Designing a minibinder against a Pseudoalteromonas N-acetyltransferase

This site posed a problem of mixed chemistry. Acidic and basic side chains lay close together beside exposed loop backbone and patches of aromatic and aliphatic surface, so a binder had to cover nonpolar groups without leaving polar ones stranded. The target was an N-acetyltransferase from Pseudoalteromonas, and the binder was an 88-residue miniprotein that faced it mainly with two helices. All structures and binding outcomes here were computed, and nothing was measured.

Target sequence: MSVLRPRAVFEEYEDGTFKLVMLEPSVALQDYEVVMRNQVRLRAFFKGIMNWPKADMTLAENTASLAHHQSEFEQREAFAFSVFKVPSGACIGSVYIDPSRSIEFDCELYFWLDEKELQLEQQLANTLCDWLLKEWGLSRVALVGRQIPLSDWLRDIKAQSLVYLS

Starting binder: MFEEIDVDEDIEVTPENADKFIEVLEKAVNRRIEDFRSRLESEADESGRVTGADFAKQYRLFLDNVVYTFEKIARFFYGALKAKKEQQ

The predicted pose of the binder on its target:
């Protein structure tokens, strides 16, 4: 289905701490290495949200996943980014800006950082919410599993669906 | 994630479901209008004036997000009806 007016696409963001770039396969090796050395913590965080990463995820599977994220981005369905630390250029995590399943929020925001960079997570959250507000016009950002406990989120989404099915 | 609408798929919409859809849509669009007003007010100078550039930016964001809101709510509504149909 075509849209009368497609949303503007923001492929990059940069400030003095973070550079975000559309997630795509050219960074697959760097991304794979940071994902897999953090895999236990990532599986714990994403439990109940998605089954990722598999303990035996291969580089080929990660590369295919990155190509999928790029395709979603280009089709304006969902917007995933690699996070690079400034000025080193080290790949340190990912950001996922998804359409919200709740009508009370404008988007669902997920992100993670390498274990050595966890002290920057609050700064990244603030940066992302500010960017989403100022450049995307999205003020009601759901930080699921962070500001909103996952169990509360899932309950609220289910309750909302029942409103339509009366 | 809400479902993409398949224009060729036959789904049943009752009058009650249609009324709920419209009520939800109105609420969400009204929130977009309120957001637009708020952002314009935050960009205004001491005399309440907004530059043409700031207005154009805020209007573009408003328009883009109204379209996004329509599409999101329509896809969510469709997905809920489709899930109910599949459970029968």
């Amino acid at each position: 289905m075509s849209v009368l007016r497609p949303r503007a696409v923001f492929e990059e963001y940069e400030d003095g701490t973070f550079k975000l770039v559309m997630l795509e396969p050219s960074v697959a090796l760097q991304d794979y290495e940071v994902v897999m050395r953090n895999q236990v913590r990532l599986r714990a965080f994403f439990k109940g949200i998605m089954n990722w990463p598999k303990a035996d995820m291969t580089l080929a599977e990660n590369t295919a996943s990155l190509a999928h994220h790029q395709s979603e981005f280009e089709q304006r369905e969902a917007f995933a980014f690699s996070v690079f630390k400034v000025p080193s250029g080290a790949c340190i995590g990912s950001v996922y800006i998804d359409p919200s399943r709740s009508i009370e929020f404008d988007c669902e925001l997920y992100f993670w950082l390498d274990e050595k960079e966890l002290q920057l997570e609050q700064q990244l959250a603030n940066t992302l919410c500010d960017w989403l507000l100022k450049e995307w016009g999205l003020s009601r950002v759901a930080l699921v599993g962070r500001q909103i406990p996952l169990s509360d989120w899932l309950r609220d989404i289910k309750a909302q669906s029942l409103v339509y099915l009366s | 994630m809400f479902e993409e609408i398949d224009v060729d798929e036959d789904i049943e919409v009752t009058p009650e479901n249609a009324d709920k859809f419209i009520e939800v849509l109105e609420k969400a669009v009204n929130r977009r209008i309120e957001d637009f007003r708020s952002r314009l007010e935050s960009e205004a100078d001491e005399s309440g004036r907004v530059t043409g550039a700031d207005f154009a930016k805020q209007y573009r964001l408003f328009l883009d997000n109204v379209v996004y809101t329509f599409e999101k709510i329509a896809r969510f509504f469709y997905g809920a009806l489709k899930a109910k149909k599949e459970q029968q």

In the starting model, the binder's Val24, Phe76, Phe77 and Ala80 gathered around target Tyr164. Binder Lys27, Arg31, Arg32 and Asp35 faced the charged cluster of target Glu104, Asp106 and Arg140, while binder Leu61 and Asn65 met the region around target Trp136. Each step applied replacements to the current lead, initially this design.

1. Logged Phe2Lys/Asn17Trp/Lys57Gln/Lys84Met. Predicted affinity for the target: much worsened. Binder Phe2 had rested on target Pro99, Lys57 had formed a salt bridge with target Glu135, and Lys84 and, more loosely, Asn17 had met target Leu165. The variant could not be placed reliably. Losing both an aromatic contact and a charge pair was a plausible cause, though no replacement was tested alone.

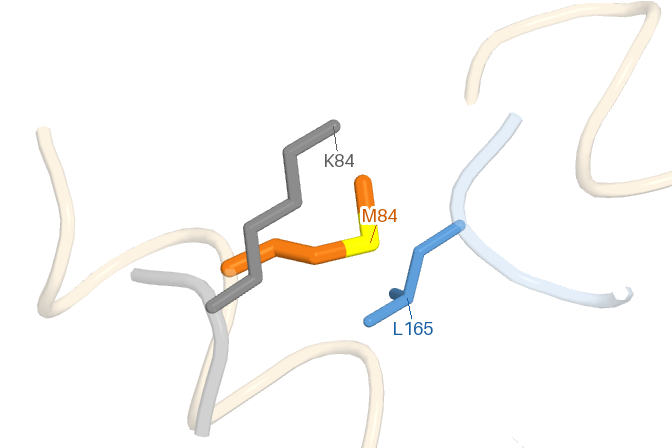
Lys84Met overlaid on the earlier pose beside target Leu165, with the old side chain gray, the new one orange and the target's residue blue. Dashes in these pictures mark polar contacts in a single prediction; a bond that most other predictions lack is treated as absent in the text.

2. With Lys20Glu/Leu61Arg, the binder was predicted to hold the target far less firmly. Leu61, in binder helix 2, had lain against target Trp136, and Lys20 in helix 1 had grazed the target's C-terminal residues. No dependable pose emerged. Arginine may have been a poor substitute for a nonpolar contact, but the charge reversal at position 20 could also have contributed.

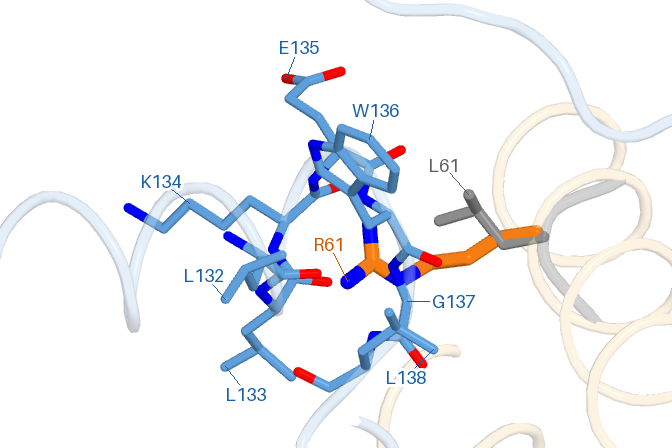
Leu61Arg overlaid on the earlier pose, with target residues Leu132 to Leu138.

3. Per the model, Asn65Arg/Val67Leu probably lowered affinity sharply. Binder Asn65 had hydrogen-bonded to target Arg7 and to the backbone of target Trp136 and Gly137, whereas binder Val67 had no stable contact. The binding mode became uncertain, perhaps because a long cation could not reproduce the bonds of a short amide next to a target arginine.

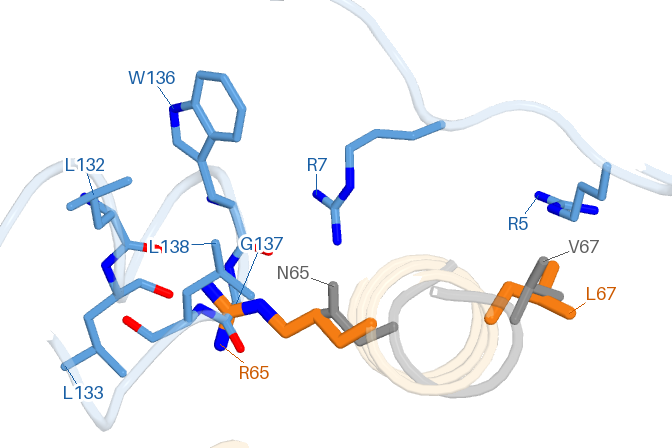
Asn65Arg/Val67Leu overlaid on the earlier pose, near target Arg7, Trp136 and Gly137.

4. Note: Phe21Leu/Leu61Ile was expected to strengthen the complex, and the variant became the current lead. Binder position 21 gave up a faint contact with target Tyr164, and Ile61 only skimmed target Lys134 to Gly137. These lighter contacts did not explain the gain. It may have arisen elsewhere, as binder Asn17, Lys20 and Tyr68 settled against target Leu165, Tyr164 and Asp106 respectively, and binder Asp35 no longer sat close to the like-charged Asp106.

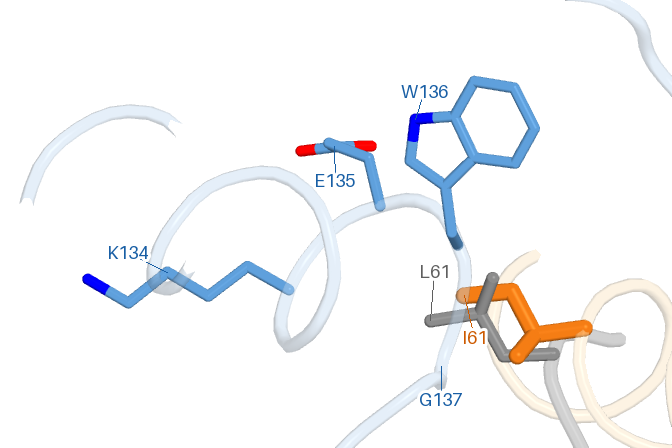
Leu61Ile beside target Lys134, Glu135, Trp136 and Gly137.

5. Variant Glu16Asn/Arg60Tyr/Asp64Gln/Tyr68Asn on the binder; computed affinity decreased greatly relative to the current lead. Binder Tyr68 had leaned on target Asp106 and hydrogen-bonded to its backbone, and binder Asp64 had contacted target Arg7. The other two positions were peripheral. The model found no convincing arrangement, possibly because asparagine lacked the reach and surface of the tyrosine.

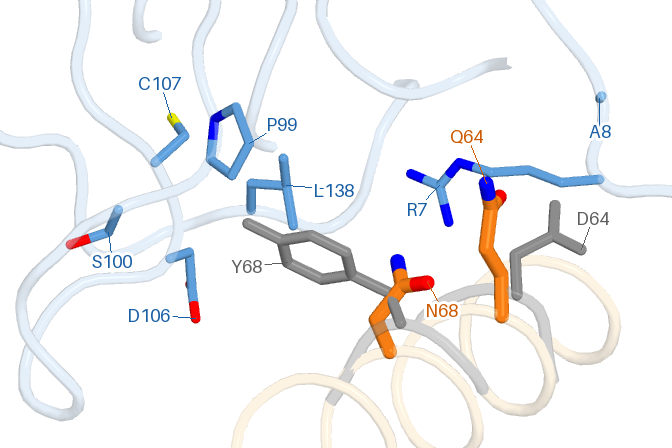
Tyr68Asn/Asp64Gln overlaid on the earlier pose, with target Arg7, Pro99 and Asp106.

6. Logged Val24Thr/Glu71Ala. Modelled affinity: much worsened. Val24 in binder helix 1 had nestled against target Ile103 and Tyr164, while binder Glu71 had no lasting partner. Threonine put a hydroxyl in place of a methyl group, and alanine removed a charge. With no trustworthy pose for the variant, the contacts left the cause unresolved.

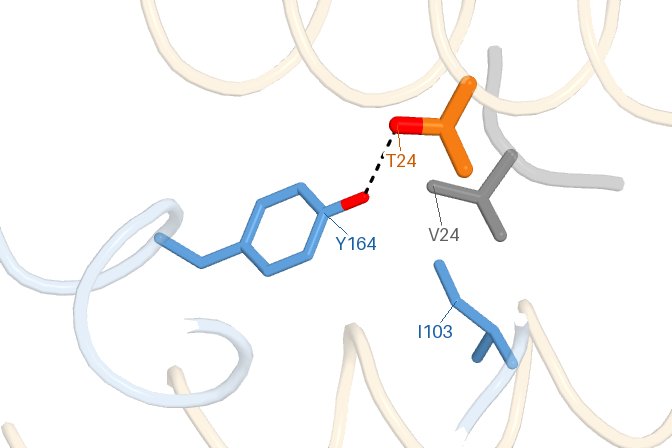
Val24Thr with target Ile103 and Tyr164.

7. With Ile61Phe/Glu71Ala, the binder was predicted to hold the target much less firmly. An aromatic ring replaced the isoleucine that had brushed target Lys134 to Gly137, and the binder's placement became unreliable. Glu71Ala was shared with the previous step, which cast some suspicion on it, but no lost contact accounted for such an effect.

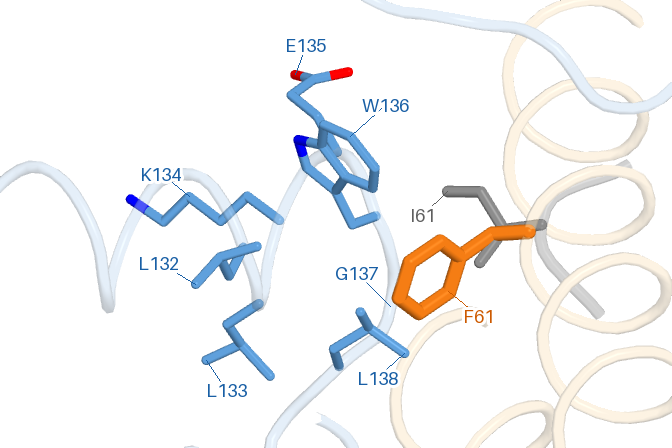
Ile61Phe overlaid on the earlier pose, alongside target Leu132 to Leu138.

8. Per the model, Asn17Gln/Asp64Trp probably lowered affinity by a wide margin. Binder Asn17 had sat against target Leu165, and binder Asp64 against target Arg7. The new complex was poorly defined. Exchanging a small acid for a bulky indole may have removed a favorable charge near the arginine or crowded it.

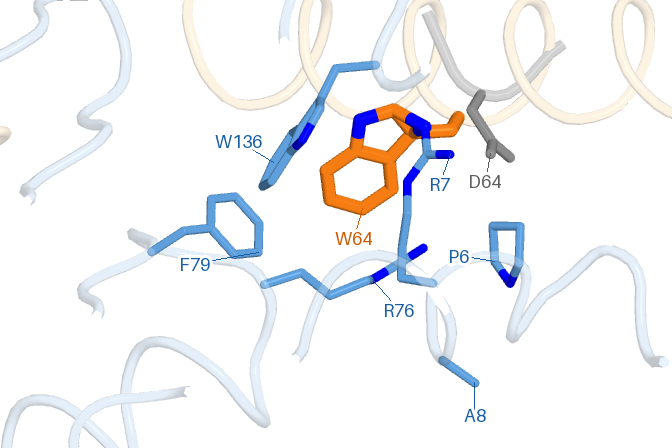
Asp64Trp among target Arg7, Arg76, Phe79 and Trp136.

9. Note: Lys20Arg/Asn65Gln was expected to weaken the complex severely. Binder Lys20 had lain along target Tyr164, and binder Asn65 had bonded to target Arg7 and the Trp136 backbone. Both replacements kept their chemical class, yet no credible pose remained. Glutamine's extra methylene could have pushed the amide out of register, although the larger head group at position 20 was also a candidate.

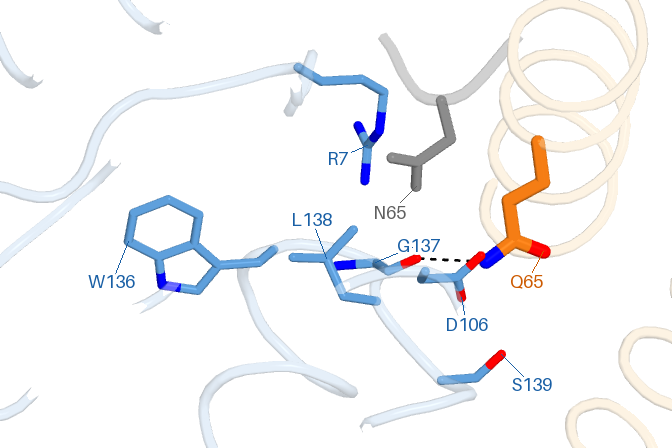
Asn65Gln near target Arg7, Trp136 and Gly137.

10. Variant Arg31Tyr/Arg32His on the binder; predicted affinity fell far below that of the current lead. In binder helix 1, Arg31 had contacted target Arg140 despite their like charges, and Arg32 had formed a salt bridge with target Asp106. The variant had no well-defined placement. Removing both cations may have left the target's acidic loop short of partners, outweighing any relief from repulsion.

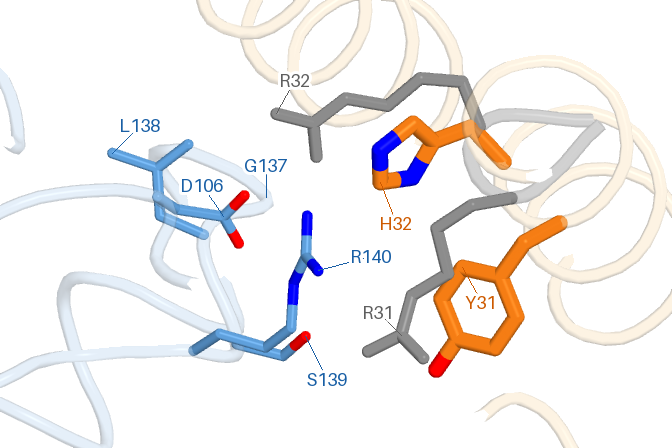
Arg31Tyr/Arg32His overlaid on the earlier pose, with target Asp106, Ser139 and Arg140.

11. Logged Asp64Tyr/Phe77Asp. Computed affinity: much worsened. Binder Phe77 had covered target Leu165, and binder Asp64 had adjoined target Arg7. The model could not settle on a complex. A carboxylate is costly to strip of water against a leucine, which made Phe77Asp a likely liability, though the ring at position 64 may have added to it.

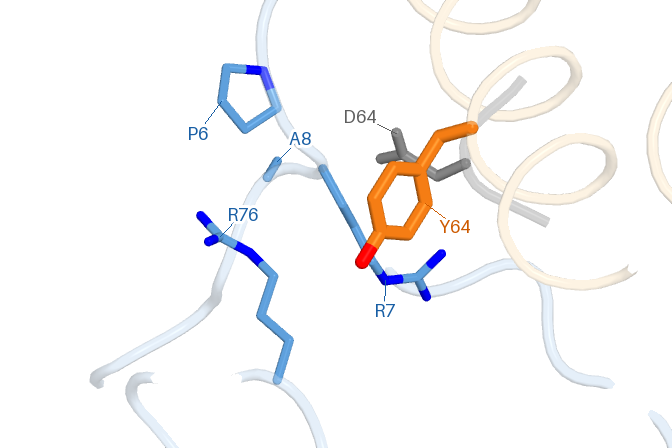
Asp64Tyr overlaid on the earlier pose, near target Pro6, Arg7, Ala8 and Arg76.

12. With Glu16Gln/Asp64Tyr/Asn65Trp/Ala80Val, the binder was expected to hold the target far less firmly. Binder Asp64 and Asn65 had both engaged target Arg7, Ala80 had met target Leu165, and Glu16 had just reached target Ser166. No reliable pose was found. Neighboring aromatic rings plausibly crowded the Arg7 region while removing the asparagine's hydrogen bonds.

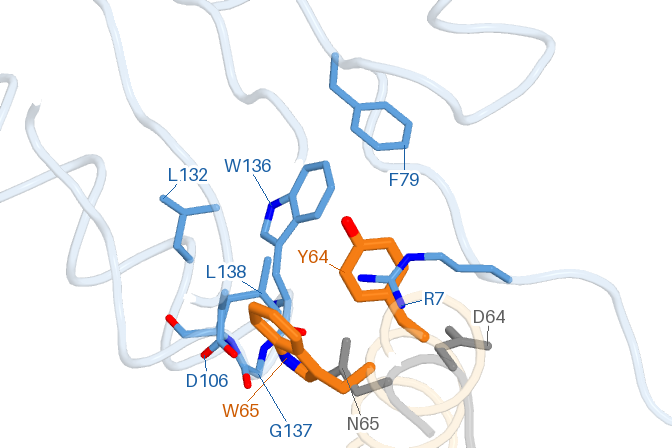
Asn65Trp/Asp64Tyr overlaid on the earlier pose, with target Arg7, Phe79 and Trp136.

13. Per the model, Leu21Phe/Val24Thr probably boosted affinity, and this variant, still carrying Ile61, became the current lead. Binder Thr24 exchanged valine's nonpolar contacts for a hydrogen bond to target Tyr164, which the restored Phe21 lightly touched. The binder shifted, and its Lys20 gained a backbone hydrogen bond with Tyr164 and contact with target Leu165, while its Asn65 lost the bond to target Arg7. Val24Thr had also appeared in step 6, so threonine was evidently acceptable there in suitable company.

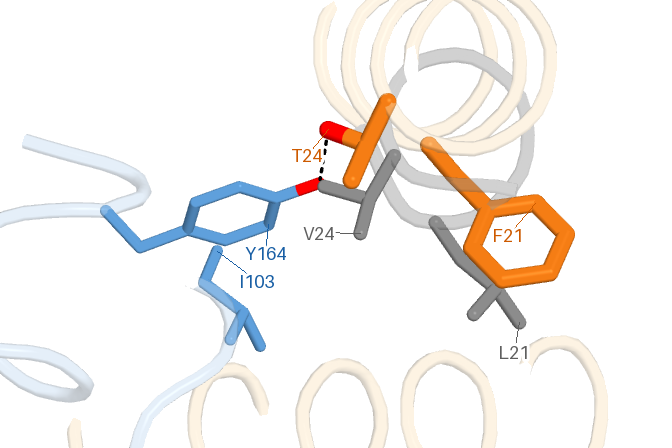
Val24Thr/Leu21Phe beside target Ile103 and Tyr164.

14. Note: Arg32Lys/Asp35Leu/Ile61Val/Phe76Trp was expected to weaken the complex greatly. Binder Phe76 had fitted among target Ile103, Gln160, Ser161 and Tyr164, and binder Arg32 had linked target Asp106 with the Gly137 backbone. Binder Asp35 and Ile61 had made only glancing contacts. The pose became uncertain. Tryptophan may have been too large for its niche, but the four effects could not be separated.

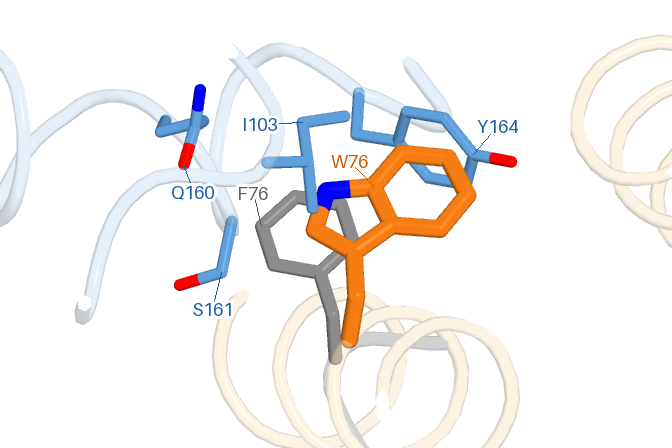
Phe76Trp overlaid on the earlier pose, among target Ile103, Gln160, Ser161 and Tyr164.

15. Variant Lys72Asn/Phe76His on the binder; modelled affinity decreased steeply relative to the current lead. In a shifted pose, binder position 72 lost its hydrogen bond to the backbone of target Phe105 and instead met target Ser2 and Val3. Binder His76 kept most of phenylalanine's neighbors and bonded to the backbone of target Gln160. New salt bridges from binder Arg31 and Asp35 did not compensate, suggesting that lysine's reach into the target loop, or nonpolar character at position 76, mattered more.

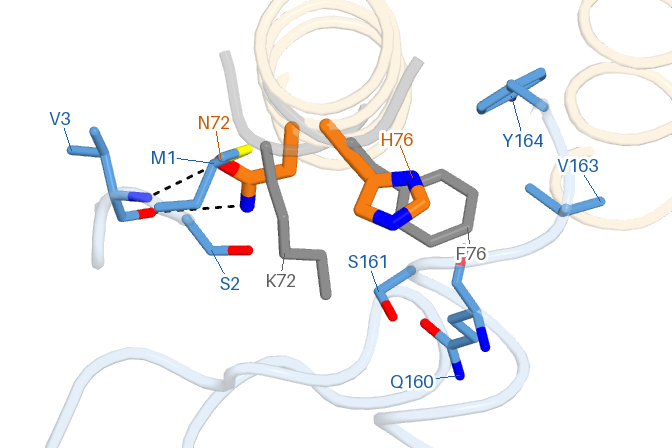
Phe76His/Lys72Asn with target Ser2, Val3, Gln160 and Tyr164.

16. Logged Arg32His/Ile61Phe/Glu71Ala/Phe76Ile. Predicted affinity: greatly improved, making this the current lead. The pose moved again, and binder Phe61 pressed against target Arg7, Trp136 and Gly137, where isoleucine had made little contact. Binder Ile76 retained only target Gln160, His32 gave up the salt bridge to target Asp106, and Ala71 had no steady partner. Binder Arg31 gained a hydrogen bond to the backbone of target Ile103. Ile61Phe/Glu71Ala had fared badly in step 7, as had Arg32His when Arg31 was also replaced in step 10. Smaller side chains at positions 32 and 76 may have let the binder reseat to accommodate Phe61, but only the combination could be credited.

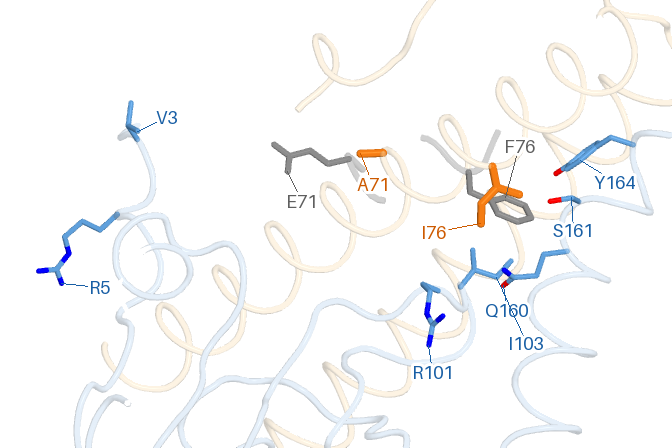
Phe76Ile/Glu71Ala with target Val3, Ile103, Gln160 and Tyr164.

The design from step 16 was the best overall, with a confidently modelled interface and far better predicted binding than the start. Its net replacements were Val24Thr/Arg32His/Leu61Phe/Glu71Ala/Phe76Ile.

Final binder: MFEEIDVDEDIEVTPENADKFIETLEKAVNRHIEDFRSRLESEADESGRVTGADFAKQYRFFLDNVVYTFAKIARIFYGALKAKKEQQ

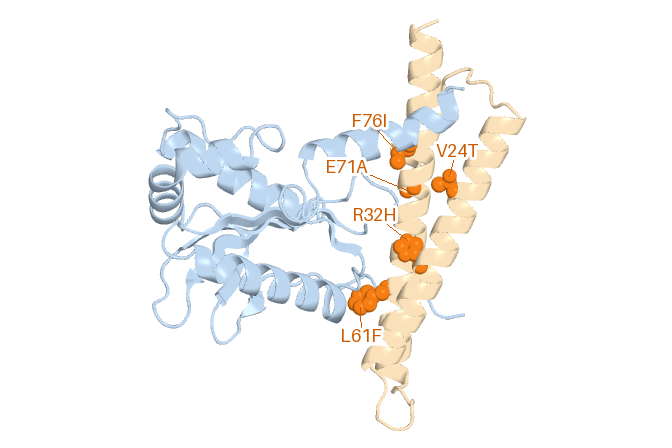
The whole final complex, with the target pale blue, the binder pale orange and the side chains that differ from the start as orange spheres.

The predictions favored a binder that engaged three parts of this target. Around target Ile103 and the C-terminal helix bearing Tyr164, they favored nonpolar side chains, namely binder Ile73, Ile76, Phe77 and Ala80, flanked by Lys84 and by Asn17 and Lys20, which bonded to target backbone. At the charged loop, they favored long cations that could reach the main chain: binder Lys72 bonded to target Ser100, Ser102 and Phe105, and binder Arg31 bonded to target Ile103 while pairing with Asp106. Nearby, binder Asp35 paired with target Arg140, and binder Arg39 bonded to target Ser139. Around target Trp136, they favored a hydrophobic residue at binder position 61, ultimately phenylalanine, with the short amide of Asn65 on the target backbone and Lys57 opposite target Glu135.

The predictions disfavored variants that enlarged binder Asn65, replaced Asp64, put a charge at position 61 or 77, shortened Lys72, or removed Arg31 and Arg32 together. Each of these warnings came from combined replacements, and several replacements appeared in both losing and winning designs, so a side chain was best judged together with the rest of the interface.